# An antibody Fv against archaeal ribosomal protein S24e

The target was protein S24e of the small (30S) ribosomal subunit from a Candidatus Woesearchaeota archaeon, possibly a single domain of it. The site lay on a strand and loop near the N-terminus, together with neighbouring loops and helices.

Target sequence: MQLTINSKKPNVLLDRTEVQGKIQFEGATPSNIILSEALSKECKSNAQLVIVKHIYTQFGTQEATFEAIVYHNLESKHKTELMTKHLKKKIDEQKKAQEATKAA

Starting Fv: VH: EVQLVESGAEVKKPGSSVKVSCKASGGSIDNYFTSWVRQAPGQGLEWMGGILAIQDLTNYAQKFQGRVTITADRSTSTVYMELSGLRSEDTAVYYCARYNPNSPGSMLSLWGRGTLVTVSS VL: QSVLTQPPSASGTPGQRVTISCSGSSSNIGSYDVYWYQQLPGTAPKLLIYRNNKRPSGVPDRFSGSKSGTSASLAISGLRSEDEADYYCATWDNSLNAVVFGGGTKLTVL

The predicted pose of the binder on its target:
């Protein structure tokens, strides 16, 4: 797998770096774990700090683009990812309640 | 306990450059995004940019792009800000600031005391 | 001109409640958490409120923050003379890829 980073944008508020780039590979599309390990080496970090958001494959090619987050520390990662999970759960619960009301 | 220790006040002529230092005493700079924020006399705070030292990764505010250079020396735990083409409008107190690990997830919670840079003819 | 708009001044008498507004846009306050800084004369800014409404250790509970849409507000109840300072809101702006500050509010305690 060949990894190219096209953009690194530090986000000071969230104490993380937003990363975009592409991968070239043979065979199957690399997993999030494999990409996270490659990104951690490239960013002089560790895989625990990396979140792969999206891998966009192009039909009929051995290339993909990706979007990932590299947190600067575990404290910021845990807080941001925990808040995201709670917000998503709350939105899902509101959507469920809305659907139940509509069906009634 | 980490402290951000800035270099002393400077007086500069228009057209010259200034290089201000920020040493992290009692800790590392490697895994922290260190920012520079300036404040002209009687004016507000202005973010200039910063660096994630371990990756040598910078982000500069558009206003300062091309005039500011931020670097890090990880062996001395020191971040530097160099501003070129100085004008009278660049007279300000220059702060370094970053995340404080004792303040969970907080943006710019640890500050240096500031460095006064005076640009006069 | 600052990206975030604050009133340039505010005032109150001891014991009263004062609010300081911070107006932004969808690219900043509408998308990201708001932080507030207190700056006493001759000192570096101090973090007062983080993530819209949370206080760091050592900040009295008479300071509170809120956010609605693209606006944020700092409230100070039980106003004291020691609260006389400059107050700045701050957040991230995704279109500028930068930290942005309000222009600051000078609070006078009468």
């Amino acid at each position: 797998m060949q990894l190219t980073i096209n953009s690194k944008k530090p986000n000071v508020l969230l104490d993380r770096t937003e990363v975009q780039g592409k991968i070239q590979f043979e065979g199957a599309t690399p997993s999030n774990i494999i990409l996270s390990e490659a990104l951690s080496k490239e960013c002089k970090s560790n895989a625990q700090l990396v979140i792969v958001k999206h891998i966009y494959t192009q039909f009929g090619t051995q290339e993909a683009t990706f979007e990932a987050i590299v947190y600067h520390n575990l404290e910021s990662k845990h807080k941001t990812e925990l808040m995201t999970k709670h917000l998503k759960k709350k939105i899902d619960e509101q959507k469920k309640a809305q659907e139940a009301t509509k069906a009634a | 306990e980490v402290q951000l220790v800035e270099s002393g006040a400077e007086v500069k002529k228009p057209g010259s450059s200034v290089k201000v230092s920020c040493k992290a005493s009692g800790g590392s700079i490697d895994n922290y995004f260190t920012s520079w924020v300036r404040q002209a006399p009687g004016q507000g705070l202005e973010w200039m940019g910063g660096i994630l030292a371990i990756q040598d990764l910078t982000n500069y505010a558009q206003k300062f792009q091309g005039r500011v250079t931020i670097t890090a020396d990880r062996s001395t735990s020191t971040v530097y800000m160099e501003l070129s083409g100085l004008r009278s409008e660049d007279t300000a107190v220059y702060y370094c600031a970053r995340y404080n690990p004792n303040s969970p997830g907080s943006m710019l919670s640890l500050w240096g005391r500031g460095t006064l840079v005076t640009v006069s003819s | 001109q600052s990206v975030l708009t604050q009133p340039p001044s505010a005032s109150g008498t001891p014991g009263q409640r004062v609010t300081i507004s911070c107006s932004g846009s969808s690219s900043n306050i509408g998308s990201y958490d708001v932080y507030w800084y207190q700056q006493l004369p001759g000192t570096a800014p101090k973090l007062l409120i983080y993530r819209n409404n949370k206080r760091p250790s050592g900040v009295p509970d008479r300071f509170s923050g809120s956010k609605s849409g693209t606006s944020a507000s700092l409230a100070i109840s039980g106003l004291r003379s020691e609260d006389e300072a400059d107050y700045y809101c701050a957040t991230w702006d995704n279109s500028l890829n930068a930290v942005v500050f309000g222009g600051g509010t000078k609070l006078t305690v009468l």

Every structure and every change in binding described here was computed, and none was checked by measurement. Heavy- and light-chain residues carry the prefixes H: and L:, target residues carry none, and numbering is sequential along each chain.

In the starting model, the light chain and H:M107 gathered around the target's L13, H:F33 lay against P10, V12 and H72, and CDR-H2 reached K8, C43 and K44. Each variant was built on the running best and compared with it.

## Around the P10–L13 stretch

For the variant carrying H:L108P and L:W92Y, predicted association was heavily disfavored relative to the starting design. L:W92, in CDR-L3, had lain along P10, N11, V12 and L13, while H:L108, in CDR-H3, only grazed V12. The variant could not be placed reliably on the target. The smaller ring may have covered too little, or proline may have distorted CDR-H3.

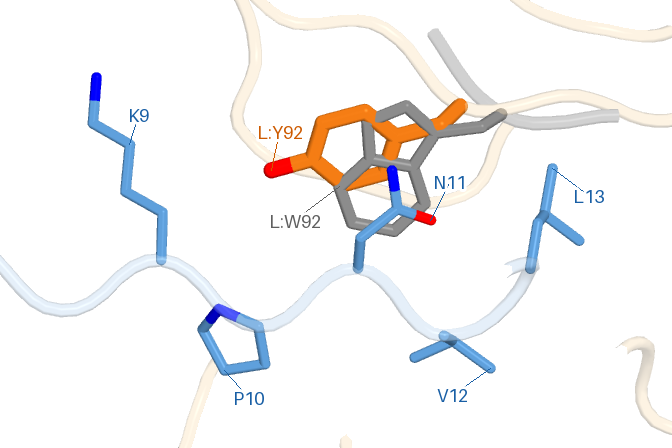
L:W92Y beside target residues K9 to L13, with the old side chain in gray, the new one in orange and the target in blue. The close-ups each come from a single predicted structure, whose polar contacts are dashed; some don't hold up in repeat predictions, and the text doesn't count them.

The sequence containing H:S35F and H:N59I was predicted to bind far more loosely, with no dependable pose. H:S35, in CDR-H1, had been just within reach of V12, and H:N59, in CDR-H2, had rested on P10. Both polar residues became larger and hydrophobic, and their effects could not be separated.

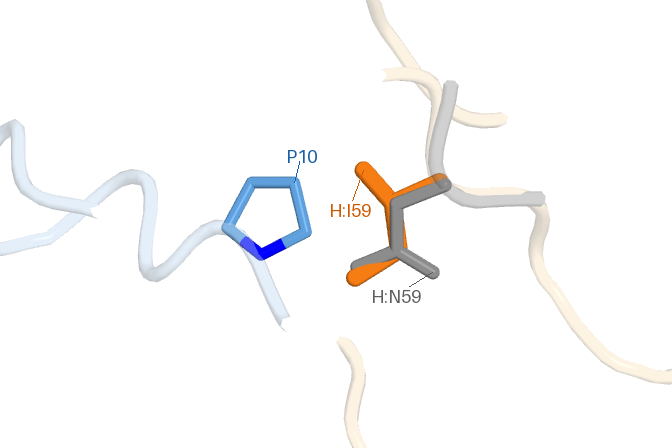
H:N59I near the target's P10, with the variant superimposed on the earlier design's pose.

## The heavy-chain side of the site

With H:Q55I and H:Y99L, the modelled interaction was much weaker than in the running best. H:Q55, in CDR-H2, had hydrogen-bonded to K8 and the backbone of C43, which an isoleucine side chain cannot do. H:Y99, in CDR-H3, had lightly touched D15, N73 and E75, a polar patch with little to offer leucine. No convincing complex emerged, and either mutation could have been responsible.

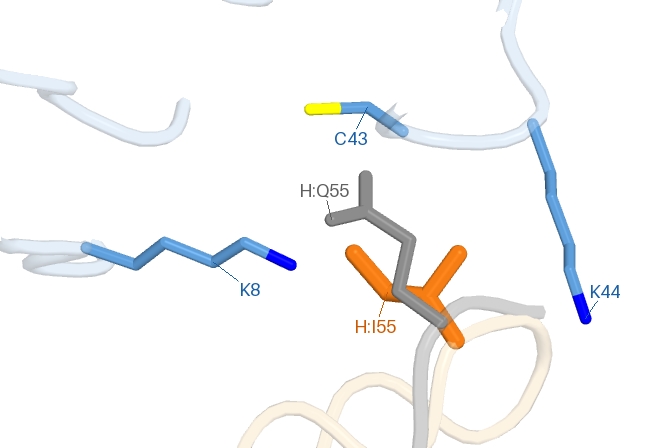
H:Q55I with the target's K8, C43 and K44.

The pair H:Y99F and L:D33N roughly matched the running best in the prediction and was not kept. The phenylalanine packed against D15, E75 and K79, while L:33, in CDR-L1, stayed at the margin of L13. H:Y32 gained contact with N73 and H:P101 with E75, and the backbone of H:F33 hydrogen-bonded to D15. These added contacts brought no net advantage.

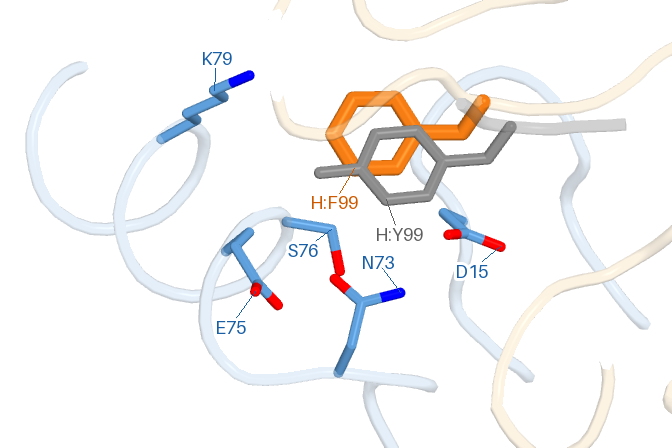
H:Y99F among the target's D15, N73, E75, S76 and K79.

H:S35Y made predicted binding far weaker. Where serine had only brushed V12, tyrosine left the Fv without a credible pose. Both aromatic substitutions here had now gone with the same result, this one unaccompanied, which suggested too little room for a ring.

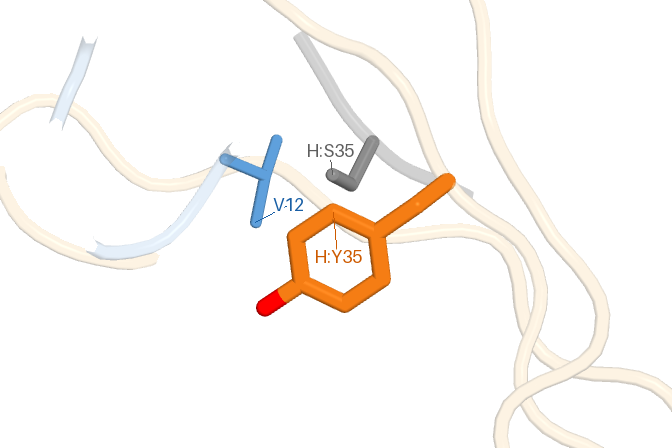
H:S35Y next to the target's V12.

## CDR-L3 and the heavy-chain aromatics

For the binder carrying L:N97H, computed association was favored, and it became the running best. Asparagine at this CDR-L3 position had packed against K9. Histidine kept that contact and added a hydrogen bond to the backbone of P10, so its ring plausibly supplied both surface and a well-placed polar atom. Elsewhere, H:Y99 settled against K79 and H:P101 against E75.

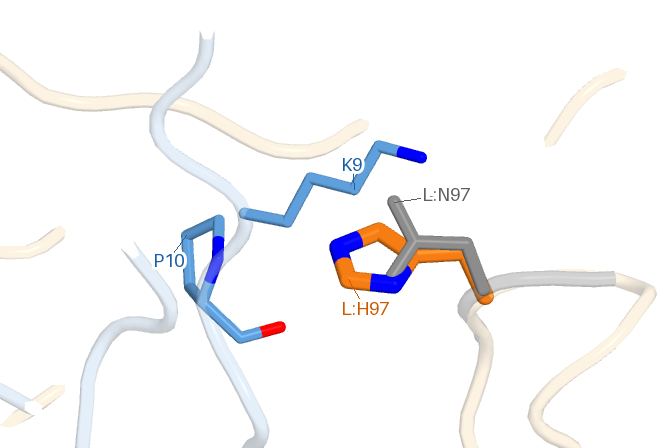
L:N97H beside the target's K9 and P10.

The sequence containing L:W92V was predicted to bind much more loosely, and its position on the target was uncertain. Valine is hydrophobic but cannot span P10 to L13 as the indole did. Together with the earlier tyrosine variant, this pointed to a need for tryptophan's broad, flat surface.

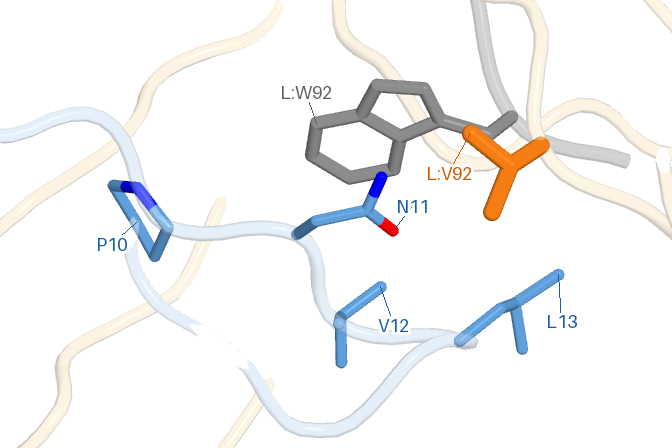
L:W92V against the target's P10, N11, V12 and L13.

In the variant with H:L52F and H:Y99R, the modelled interaction was stronger, and both mutations were carried forward. H:F52, in CDR-H2, packed on H72 as the leucine had. H:Y99 had by then been touching D15 and hydrogen-bonding to K79; arginine instead formed a salt bridge with D15, a natural match for an acidic patch.

The surroundings also shifted. H:Q55 exchanged its hydrogen bond to K8 for one to T17, H:L57 reached T17, and H:P104 met E75. H:F33 left H72, and the backbone of H:N31 lost a hydrogen bond to N73. The salt bridge was an attractive explanation, but neither mutation was tested alone.

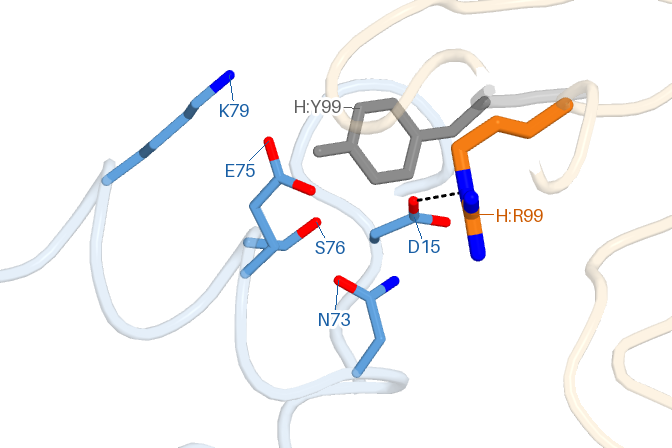
H:Y99R with the target's D15, N73, E75, S76 and K79.

L:V99W fell far short of the running best in the prediction. This CDR-L3 valine had scarcely reached V12, whereas tryptophan packed on V12 and L13. However, L:W92 lost N11, L:H97 lost K9 and L:R51 lost K79. The bulky ring probably gained its contacts by pushing the light chain out of position.

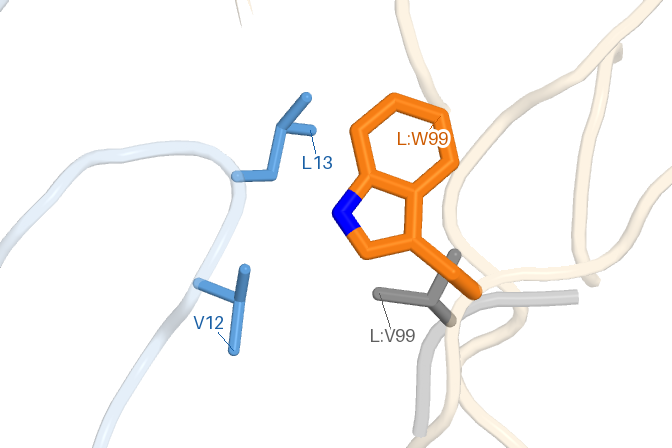
L:V99W beside the target's V12 and L13.

## CDR-L1, CDR-H2 and the K79 flank

L:D33N, this time alone, made predicted binding weaker. Aspartate and asparagine both made only glancing contact with L13, so the contacts did not explain the loss.

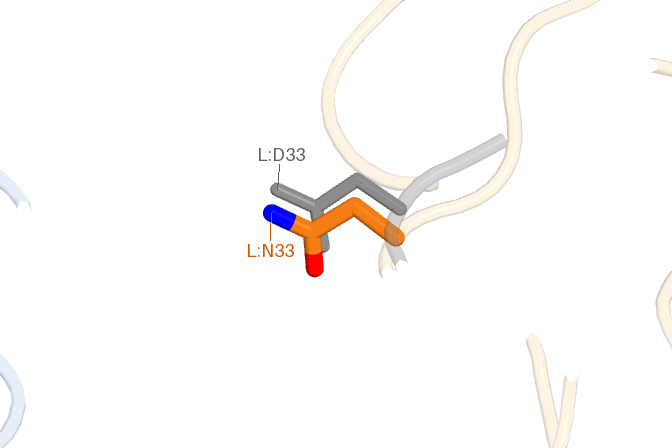
L:D33N, with no target residue near enough to be drawn.

For the binder carrying H:L57I, computed association was disfavored. This CDR-H2 leucine had lain across K8, P10 and T17, and isoleucine retained K8 and P10 but lost T17. Branching closer to the backbone apparently fitted this surface less well.

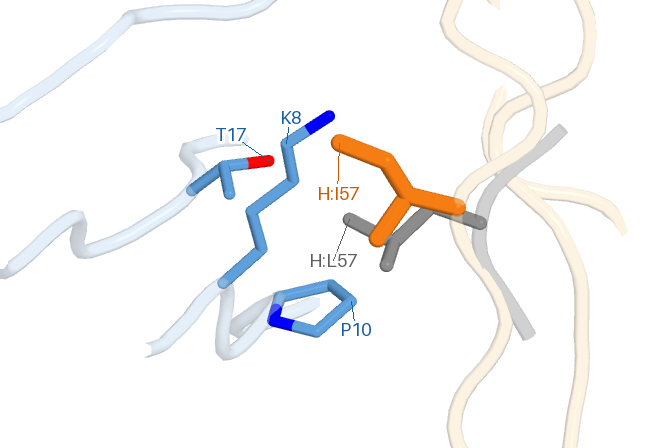
H:L57I with the target's K8, P10 and T17.

The sequence containing H:S106D and L:Y35M was predicted to bind more tightly and became the running best. H:S106, in CDR-H3, had no consistent partner, whereas aspartate formed a salt bridge with K79. In CDR-L1, methionine took over the tyrosine's packing on L13, a reasonable role for a flexible nonpolar chain. H:P104 lost contact with E75. The new charge pair may have contributed, although the gain belonged to the two mutations together.

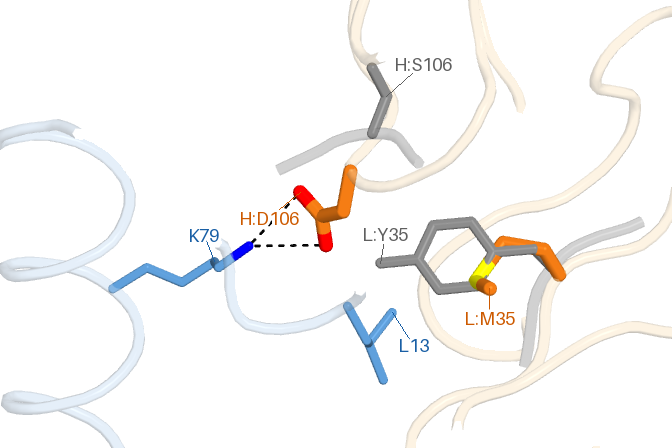
L:Y35M and H:S106D with the target's L13 and K79.

With H:L57M and L:Y32E, the modelled interaction was far weaker, and no trustworthy pose remained. H:L57 had covered K8, P10 and T17, and L:Y32, in CDR-L1, had packed on L13. A carboxylate would be a poor neighbour for that leucine, and methionine may have fitted its own site badly, but the blame could not be divided.

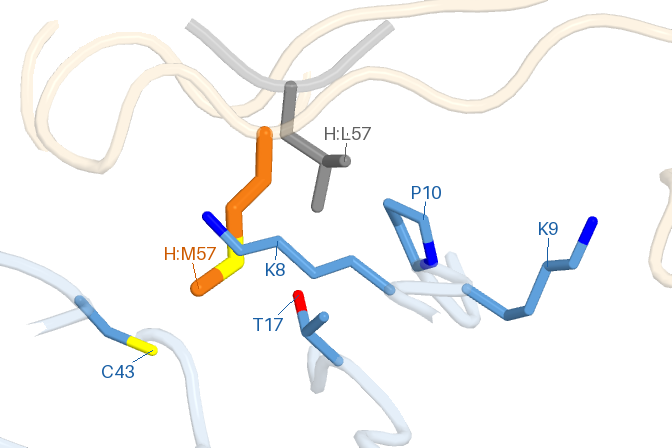
H:L57M near the target's K8, K9, P10, T17 and C43.

H:T58Y approximately matched the running best in the prediction and was not retained. This CDR-H2 threonine had only skimmed P10, and tyrosine made no lasting contact, so the side chain probably lay outside the interface.

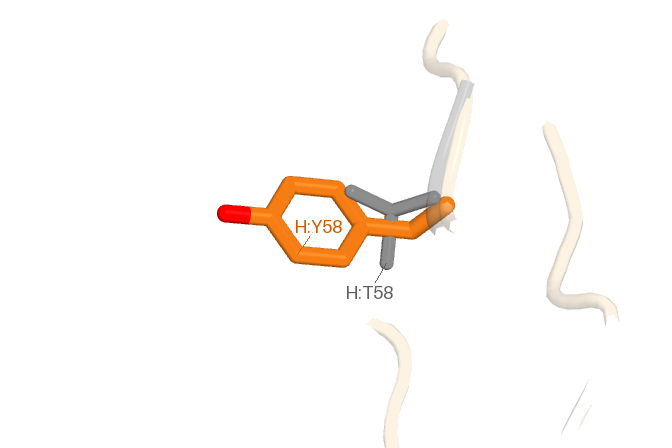
H:T58Y, with no target residue within drawing range.

H:F52Y made predicted binding weaker. The ring still packed on H72, but H:Q55 lost its hydrogen bond to T17. The added hydroxyl may have nudged CDR-H2, or been costly to bury where leucine and phenylalanine had sat.

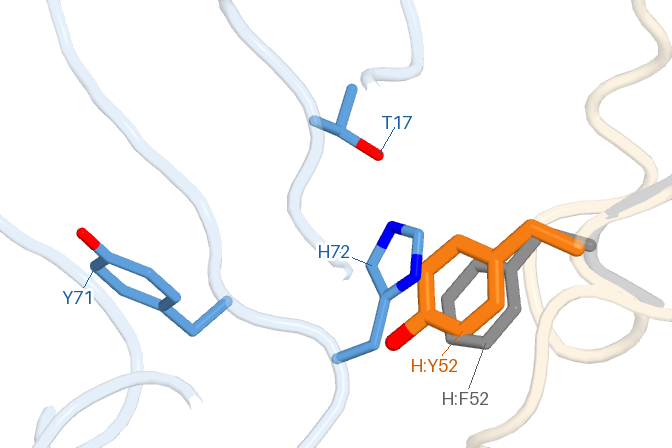
H:F52Y with the target's T17, Y71 and H72.

## The interface as a whole

The best design carried H:L52F, H:Y99R, H:S106D, L:Y35M and L:N97H. Its predicted binding was far better than that of the starting Fv, and its interface was modelled with moderate confidence.

Final Fv: VH: EVQLVESGAEVKKPGSSVKVSCKASGGSIDNYFTSWVRQAPGQGLEWMGGIFAIQDLTNYAQKFQGRVTITADRSTSTVYMELSGLRSEDTAVYYCARRNPNSPGDMLSLWGRGTLVTVSS VL: QSVLTQPPSASGTPGQRVTISCSGSSSNIGSYDVMWYQQLPGTAPKLLIYRNNKRPSGVPDRFSGSKSGTSASLAISGLRSEDEADYYCATWDNSLHAVVFGGGTKLTVL

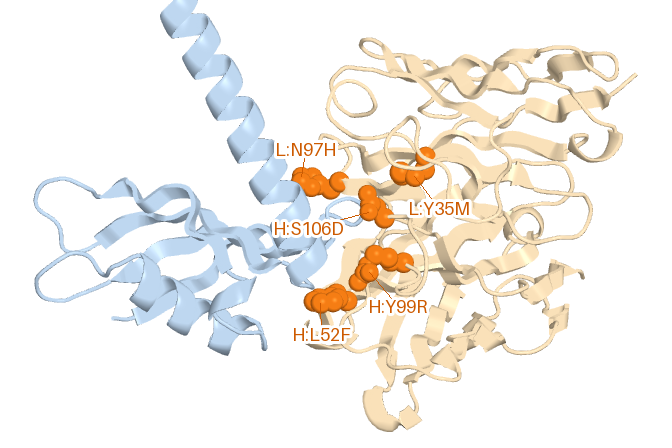
The final complex, with the target in pale blue, the binder in pale orange and the side chains that differ from the start as orange spheres.

The predictions favored broad, mostly nonpolar cover for the P10–L13 stretch. Tryptophan at L:92 was central, with H:F33, H:M107, L:Y32 and L:M35 around it and histidine at L:97 against K9. In CDR-H2, they favored leucine at H:57 across K8, P10 and T17, and phenylalanine over tyrosine at H:52 against H72. H:Q55 supplied hydrogen bonds to T17 and the C43 backbone.

On the charged flank, the favored design offered complementary charges: H:R99 bridged D15 and E75, and H:D106 paired with K79. Each arrived alongside another mutation, so its individual worth remained an inference, and L:R51 still placed a like charge near K79.

The predictions argued against large rings at H:35 and L:99, a smaller side chain at L:92, isoleucine at H:57 and replacing the aspartate at L:33 with asparagine. Above all, they favored side chains that added an interaction while leaving the cover over P10–L13 intact.